# Substitutions in a nanobody against a Marinomonas DUF7793 protein

The target was a DUF7793 domain-containing protein from an unclassified Marinomonas, possibly a single domain of it.

Target sequence: MFLDDLPFGLFMEIEPNIMEVIINEGVQISRQQIEQMEQGLLQKYQDHPYSLLINRKNAYSHEHDALSRVAELKNVEAMAIIAYTDATAIAAKMHLLYSNNIQIFTDKASALNWLKQNQ

Starting nanobody, numbered sequentially along the chain: QVQLVESGGGLVQAGDSLRLSCAASGRTFSNYAMGWFRQALGKEREFVAVIRSSPVRTYYTDSVKGRFTISRDNAKNTVYLQMNSLKPEDTAVYYCARKDGSGLLGILNEEKYDYWGQGTQVTVSS

Predicted structure:
């Protein structure tokens, strides 16, 4: 599964081993879509660790079992989530219930700097 | 199929040191983070330490920082836990575990570890 074939979001490697993810407006992410994303990430990075920069430019949500599936992603080193409003920041904190090494930011530069330090 | 075998446990006095070893079978050992967990009688199993290669990174639970050191020898497919300044509170069965990959997301979650050893008993008397 190639990341470019996934219709629910944009996937761009913005630094070596750091993938930016922008989910489309109005998507409700399913467990299956997280599994499809994982297949594409593993195809690109194989056994090498990589980090995710989740840029919440658009409003989207998770099905119940999709949120826990994000925490199960293989070979992820760290995950930075950019939330531009207080409401989206509060919603993003649900990821913290499922894993360590996830952090929430209000701007991309801070998120990227933190991810580089976790490499 | 991967097998993990711990050794080096025993009975020691408070203040003593002990080194645990975990021998892993199989190939590609270096592609996986390796961890130690422990379970005291009547308690839930808890995370102790984890190590990854390339680059080497380690993480420790707070109660052992400065006293325990995790290390690995990829040529020998072995991970170690050097335990210094042991306390009665360190008494537990110690388990070696292999994480599901090279990333450090979810290191506290036992479900992220796909193979476990049988455990080795460490008993620290006062």
């Amino acid at each position: 599964m190639f990341l470019d074939d996934l219709p629910f979001g944009l996937f761009m490697e913005i630094e070596p081993n750091i993938m930016e993810v922008i989910i489309n407006e109005g998507v409700q992410i399913s467990r299956q879509q997280i599994e499809q994303m994982e297949q594409g990430l593993l195809q690109k990075y194989q056994d090498h660790p990589y980090s995710l920069l989740i840029n919440r430019k658009n409003a989207y949500s998770h099905e119940h079992d999709a949120l826990s599936r994000v925490a199960e992603l293989k070979n992820v080193e760290a995950m930075a989530i950019i939330a531009y409003t207080d409401a989206t920041a509060i919603a993003a904190k649900m990821h913290l219930l499922y894993s360590n090494n996830i952090q929430i930011f209000t701007d991309k530069a801070s998120a990227l700097n933190w991810l580089k330090q976790n490499q | 199929q991967v097998q993990l075998v711990e050794s080096g446990g025993g009975l020691v006095q408070a203040g003593d040191s002990l080194r645990l070893s975990c021998a892993a079978s199989g190939r590609t050992f270096s592609n996986y983070a390796m961890g130690w967990f422990r379970q005291a009688l009547g308690k839930e199993r808890e995370f102790v330490a984890v190590i990854r290669s390339s680059p080497v990174r380690t993480y420790y639970t707070d109660s052992v920082k400065g006293r325990f050191t995790i290390s690995r020898d990829n040529a020998k497919n072995t991970v170690y836990l050097q335990m210094n300044s042991l306390k009665p509170e360190d008494t537990a069965v110690y388990y070696c575990a292999r994480k599901d990959g090279s990333g450090l997301l979810g290191i506290l979650n036992e479900e992220k570890y796909d193979y476990w050893g049988q455990g080795t008993q460490v008993t620290v008397s006062s």

All structures were computed, and the effects on binding are estimates that have not been tested experimentally.

## The CDR2 and CDR3 loops

When R52K in CDR2 and L105F in CDR3 were introduced, the predicted complex was weaker than that of the parent sequence, here the starting nanobody. Neither protein could be placed reliably on the target, so contacts offered no explanation.

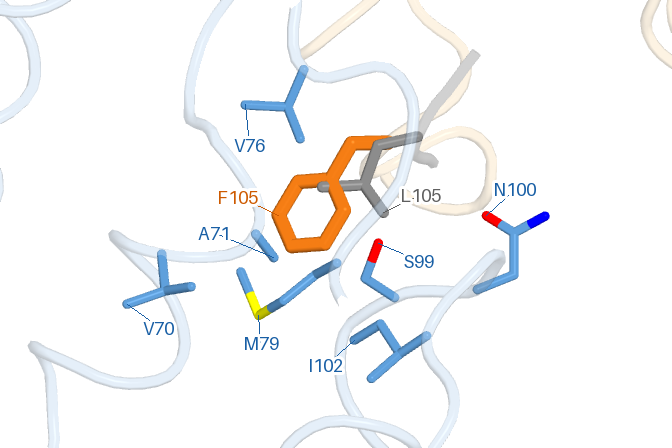
L105F near target Val76, Met79 and Ile102, with the old side chain in gray, the new one in orange and target residues in blue. Dashes in these pictures mark polar contacts in a single prediction; the description keeps to bonds found in a majority of the models.

Carrying L104Y and G106Q in CDR3, the nanobody was expected to bind more weakly than the parent sequence. Both substitutions added bulk, but the binding mode remained uncertain and the cause unknown.

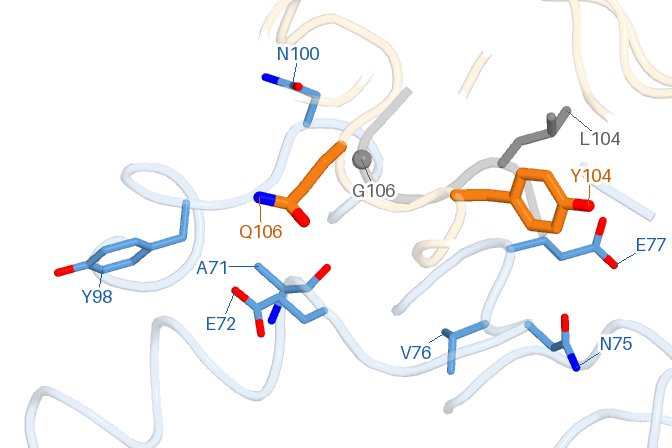
L104Y and G106Q near target Val76, Glu77 and Asn100.

With D100G and L105I, also in CDR3, predicted binding suffered. This mutant lost a negative charge and gained a β-branched side chain, again without a dependable model of the complex. The starting nanobody remained the parent sequence.

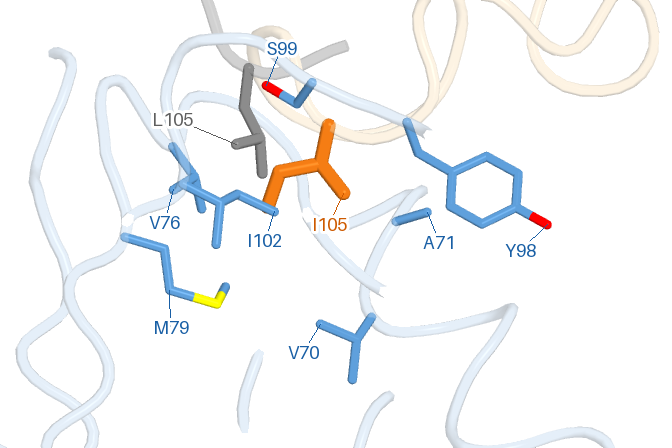
L105I near target Val76, Met79 and Ile102.

Benchmarked against the parent sequence, the CDR3 mutant K112R ranked higher for predicted binding and replaced it. Lys112 had left the binding mode unresolved, whereas Arg112 hydrogen-bonded to the backbone of target Ala71 and Leu73 and packed against target Glu72. Arginine's longer reach and multiple donors probably suited the backbone carbonyls at the end of this helix.

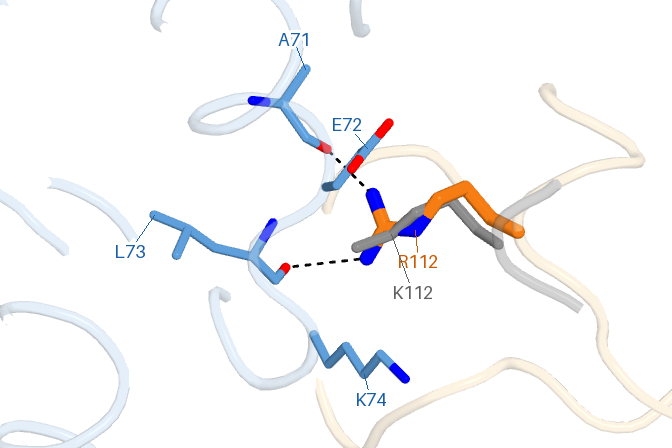
K112R beside target Ala71, Glu72 and Leu73.

Modelled engagement of the target by the S54W/G106L mutant waned sharply, and no reliable placement remained. In the parent sequence, CDR2 Ser54 had only grazed target His48 and Pro49, while the CDR3 Gly106 backbone hydrogen-bonded to target Ser99 and Asn100. Either larger side chain may have obstructed this close approach.

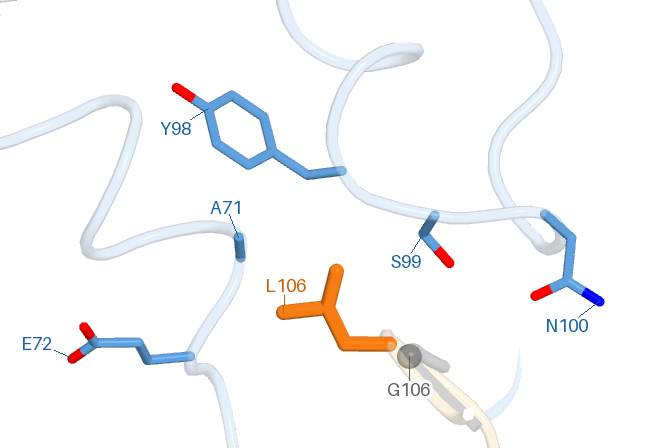
G106L near target Tyr98, Ser99 and Asn100.

When P55I and R112H were introduced, the computed complex was weaker and its geometry uncertain. CDR2 Pro55 had merely brushed target Gln119. Histidine may have been too short to reproduce the hydrogen bonds of Arg112, although losing a rigid proline could also have mattered.

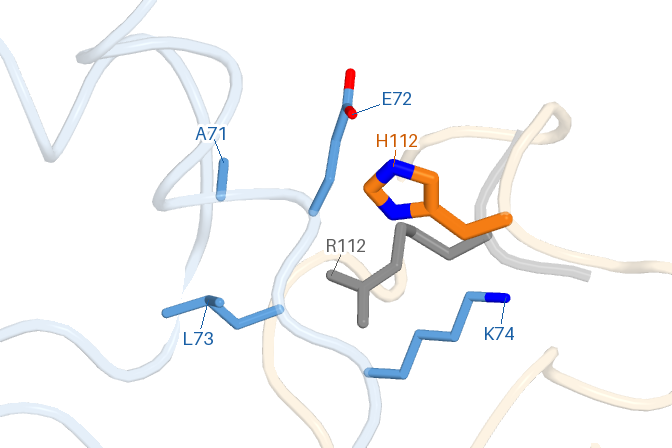
R112H beside target Ala71, Glu72 and Leu73.

Carrying S102W and R112L, the nanobody was predicted to bind about as well as the parent sequence, which was retained. Leu112 still packed on target Glu72 but lacked arginine's hydrogen bonds. In CDR3, Trp102 exchanged serine's side-chain hydrogen bonds to target Asp47 and Asn75 for packing on these residues and Pro49.

The backbone of Trp102 kept its bond to target Asn75 and added one to Lys74. Binder Lys99 and Gly103 also bonded to the Lys74 backbone, and binder Leu104 to target Asn100, while binder Asn31 and Arg52 lost contact with target Asp47 and Pro49, respectively. Gains and losses apparently balanced, so Arg112 was not indispensable in this setting.

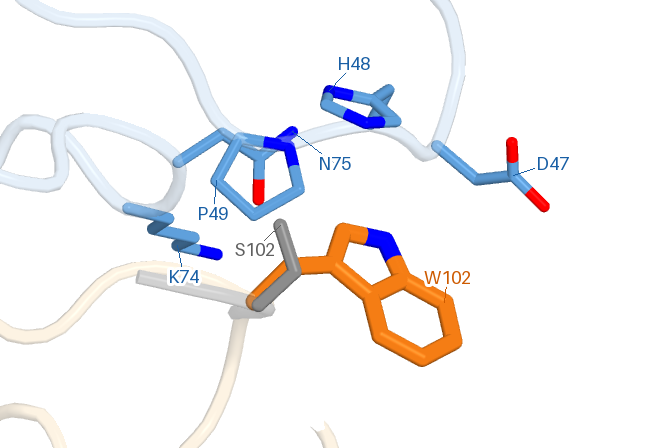
S102W among target Asp47, Pro49, Lys74 and Asn75.

For L105A with R112K, predicted binding suffered greatly, and the placement became unreliable. Binder Leu105 had packed against target Val76, Ser99, Asn101 and Ile102, pairing its backbone with Val76 and Glu77. Alanine probably underfilled this partly hydrophobic site, but the simultaneous return to Lys112 undid an earlier gain.

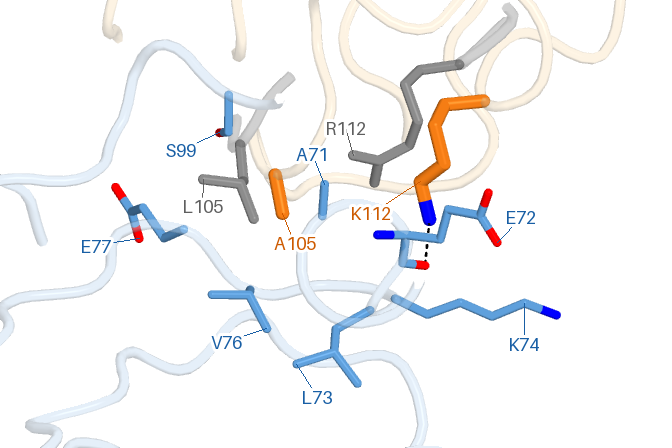
L105A and R112K near target Glu72, Leu73, Val76 and Glu77.

Against the parent sequence, the CDR3 mutant G101A/L105F ranked lower for predicted binding. Ala101 packed on target Lys74 and Asn75, which glycine had scarcely reached, but binder Asp100 lost its packing on Lys74. Phe105 newly reached target Ala71 and Met79, while losing contact with Asn101 and the backbone bond to Glu77. The added bulk may have shifted the loop at the expense of its backbone pairing.

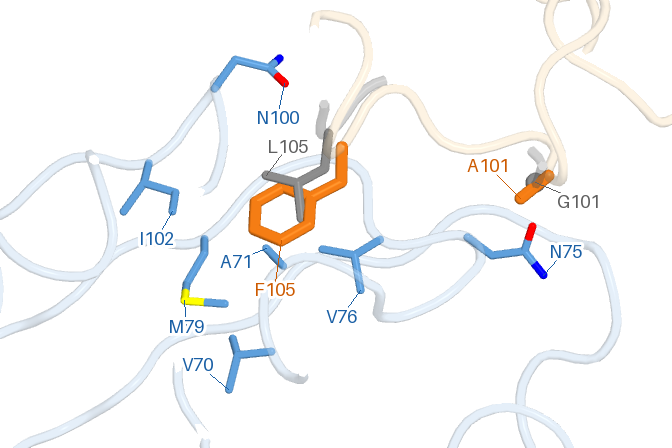
G101A and L105F near target Asn75, Val76, Met79 and Ile102.

## The CDR2 edge, CDR1 and central CDR3

Predicted engagement by the CDR2 mutant Y59F persisted essentially unchanged, and the substitution was not kept. Neither ring made a steady target contact, so the hydroxyl apparently contributed little. A new hydrogen bond from binder Arg57 to target Asn118 brought no evident benefit.

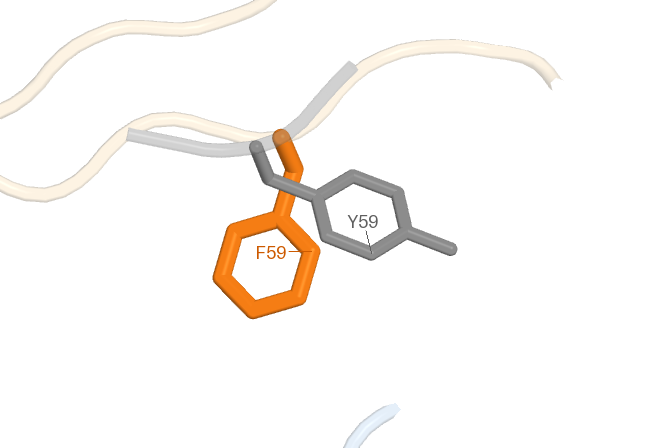
Y59F, with no target residue close enough to be drawn.

When N31F and S102P were introduced, the modelled complex was far weaker and lacked a dependable geometry. CDR1 Asn31 had packed on and hydrogen-bonded to target Asp47, and binder Ser102 had bonded to the Asp47 backbone and to target Asn75. Neither new side chain could donate a hydrogen bond, and proline also restricted the backbone, so either substitution could have been responsible.

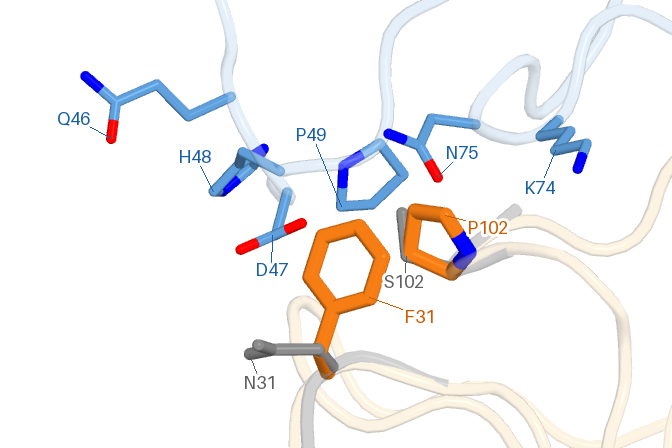
S102P and N31F, overlaid on the parent's pose, near target Asp47, Pro49 and Asn75.

Carrying S54Y and D100Y, the nanobody was expected to be a much weaker binder than the parent sequence, with no well-defined placement. Binder Asp100 had rested against target Lys74, where its negative charge may have helped. Alternatively, an aromatic ring at position 54 may have crowded target His48 and Pro49, as suspected for tryptophan.

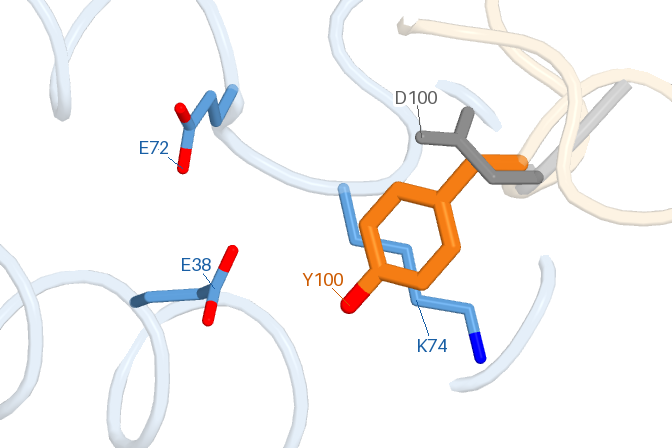
D100Y near target Glu38, Glu72 and Lys74.

With N31Y and L105S, predicted binding suffered severely, and the binding mode was again unresolved. Tyrosine may have fitted poorly against target Asp47, while the small, polar serine was unlikely to replace leucine's packing on target Val76 and Ile102. The two effects could not be separated.

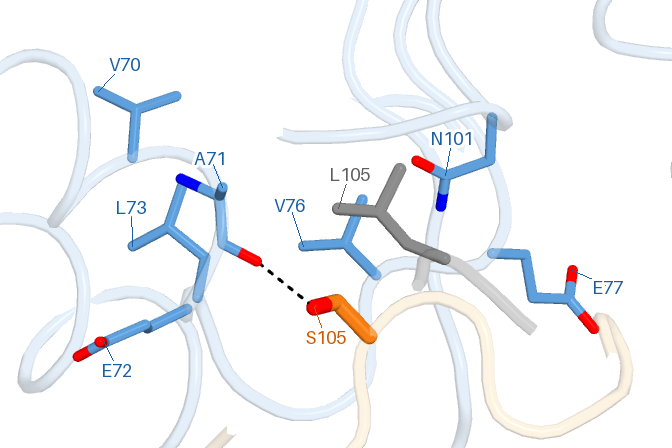
L105S near target Leu73, Val76 and Glu77.

## CDR3 beside target Asn100 and Asn101

Benchmarked against the parent sequence, the I107Y/L108Q mutant ranked far higher for predicted binding and became the new parent. Tyr107 kept isoleucine's backbone hydrogen bond to target Asn100 and added packing on Asn100 and Asn101. Gln108 packed on target Asn100 and bonded to it through its own backbone, where leucine had made only glancing contact.

Binder Gly106 now paired with the backbone of target Asn100, and binder Ser102 packed on target Pro49, although binder Leu105 lost packing on target Ser99 and Asn101. The more polar pair probably suited this asparagine-rich loop better than two aliphatic residues, but neither substitution was tested alone.

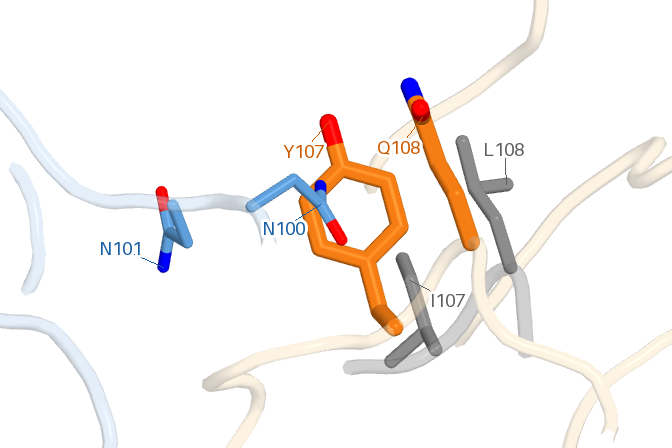
I107Y and L108Q beside target Asn100 and Asn101.

## CDR2 beside the target's C-terminus

On this parent sequence, modelled engagement by the Y59F mutant was again about the same, and the substitution was set aside. Binder Tyr59 had now hydrogen-bonded to target Asn118, whereas Phe59 only skimmed Asn118 and Asn101. That bond therefore appeared dispensable.

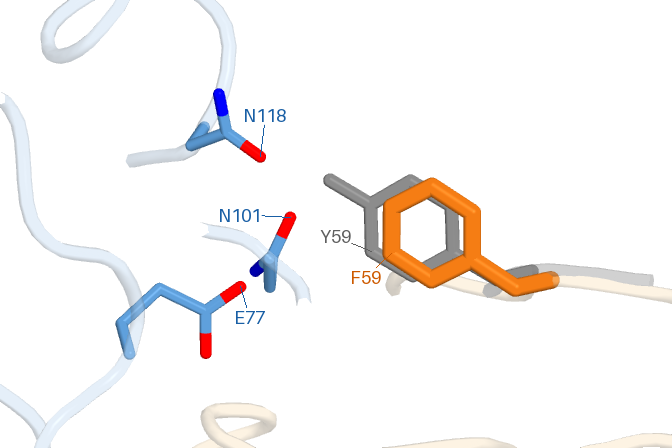
Y59F near target Glu77, Asn101 and Asn118.

When V56P and Y59F were introduced together in CDR2, the predicted complex was tighter, and this mutant became the parent sequence. Phe59 gave up the bond to target Asn118 but packed on Asn101, and binder Arg52 gained a hydrogen bond to the Asn118 backbone. Neither valine nor proline at position 56 contacted the target steadily. Because Y59F alone had been neutral, the gain seemed to require proline, which perhaps stiffened CDR2 in a favorable shape.

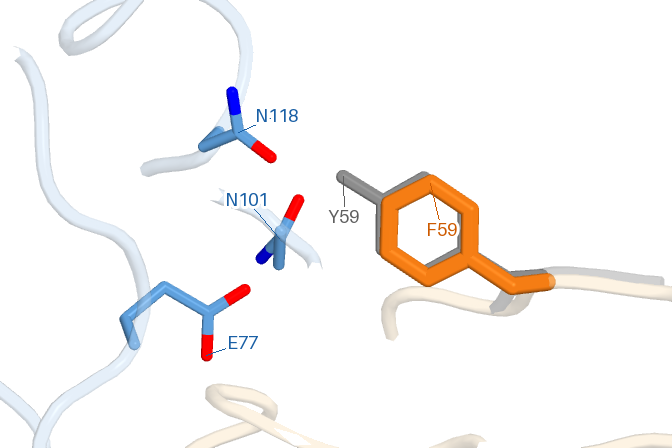
Y59F near target Glu77, Asn101 and Asn118.

## The contacts with target Asp47 and Glu77

Carrying N31R and L104F, the nanobody was predicted to bind far more weakly than the parent sequence, which was retained. Arg31 replaced asparagine's hydrogen bond to target Asp47 with a salt bridge. Phe104 preserved leucine's backbone bonds to target Val76 and Glu77 and its packing on Glu77. These contacts did not explain the loss.

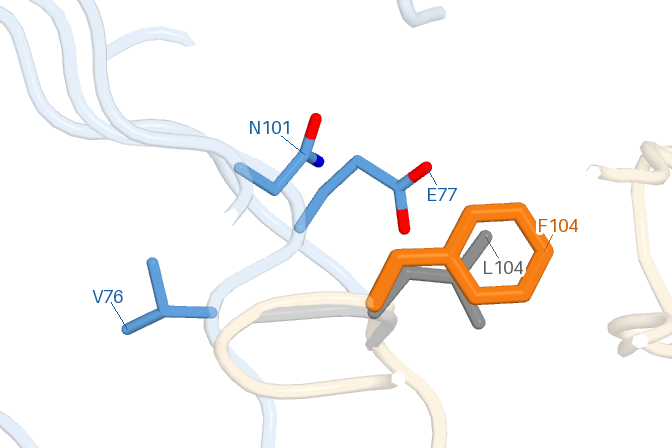
L104F near target Val76, Glu77 and Asn101.

## The final complex and the target's preferences

The best design carried V56P, Y59F, I107Y, L108Q and K112R. It had a confidently modelled interface and was predicted to bind far better than the starting nanobody.

Final sequence: QVQLVESGGGLVQAGDSLRLSCAASGRTFSNYAMGWFRQALGKEREFVAVIRSSPPRTFYTDSVKGRFTISRDNAKNTVYLQMNSLKPEDTAVYYCARKDGSGLLGYQNEERYDYWGQGTQVTVSS

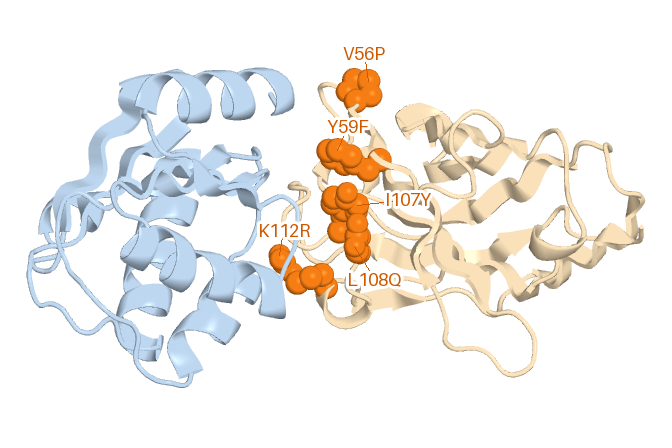
The final complex, with the target in pale blue, the binder in pale orange and the substituted side chains as orange spheres.

The predictions favored a CDR3 whose backbone, from binder positions 104 to 108, hydrogen-bonded to target Val76, Glu77, Ser99 and Asn100. The preferred side chains were a medium-sized hydrophobe, Leu105, against target Val76 and Ile102, a compact Gly106, and the polar Tyr107/Gln108 pair over the target's asparagines. Arg112 outperformed lysine beside target Ala71 to Leu73, although leucine was tolerated there alongside Trp102.

At the periphery, the models favored the small polar Asn31 and Ser102 near target Asp47, and Pro56 with Phe59 in CDR2. That loop's Arg52 formed a salt bridge with target Glu77 and, with Arg57, bonded to the target's C-terminal residues.

The predictions disfavored mutants that replaced Leu105 or enlarged binder positions 31, 54, 104 or 106, although each such change came with a second substitution. Extra bulk or a new salt bridge did not by itself ensure better predicted binding.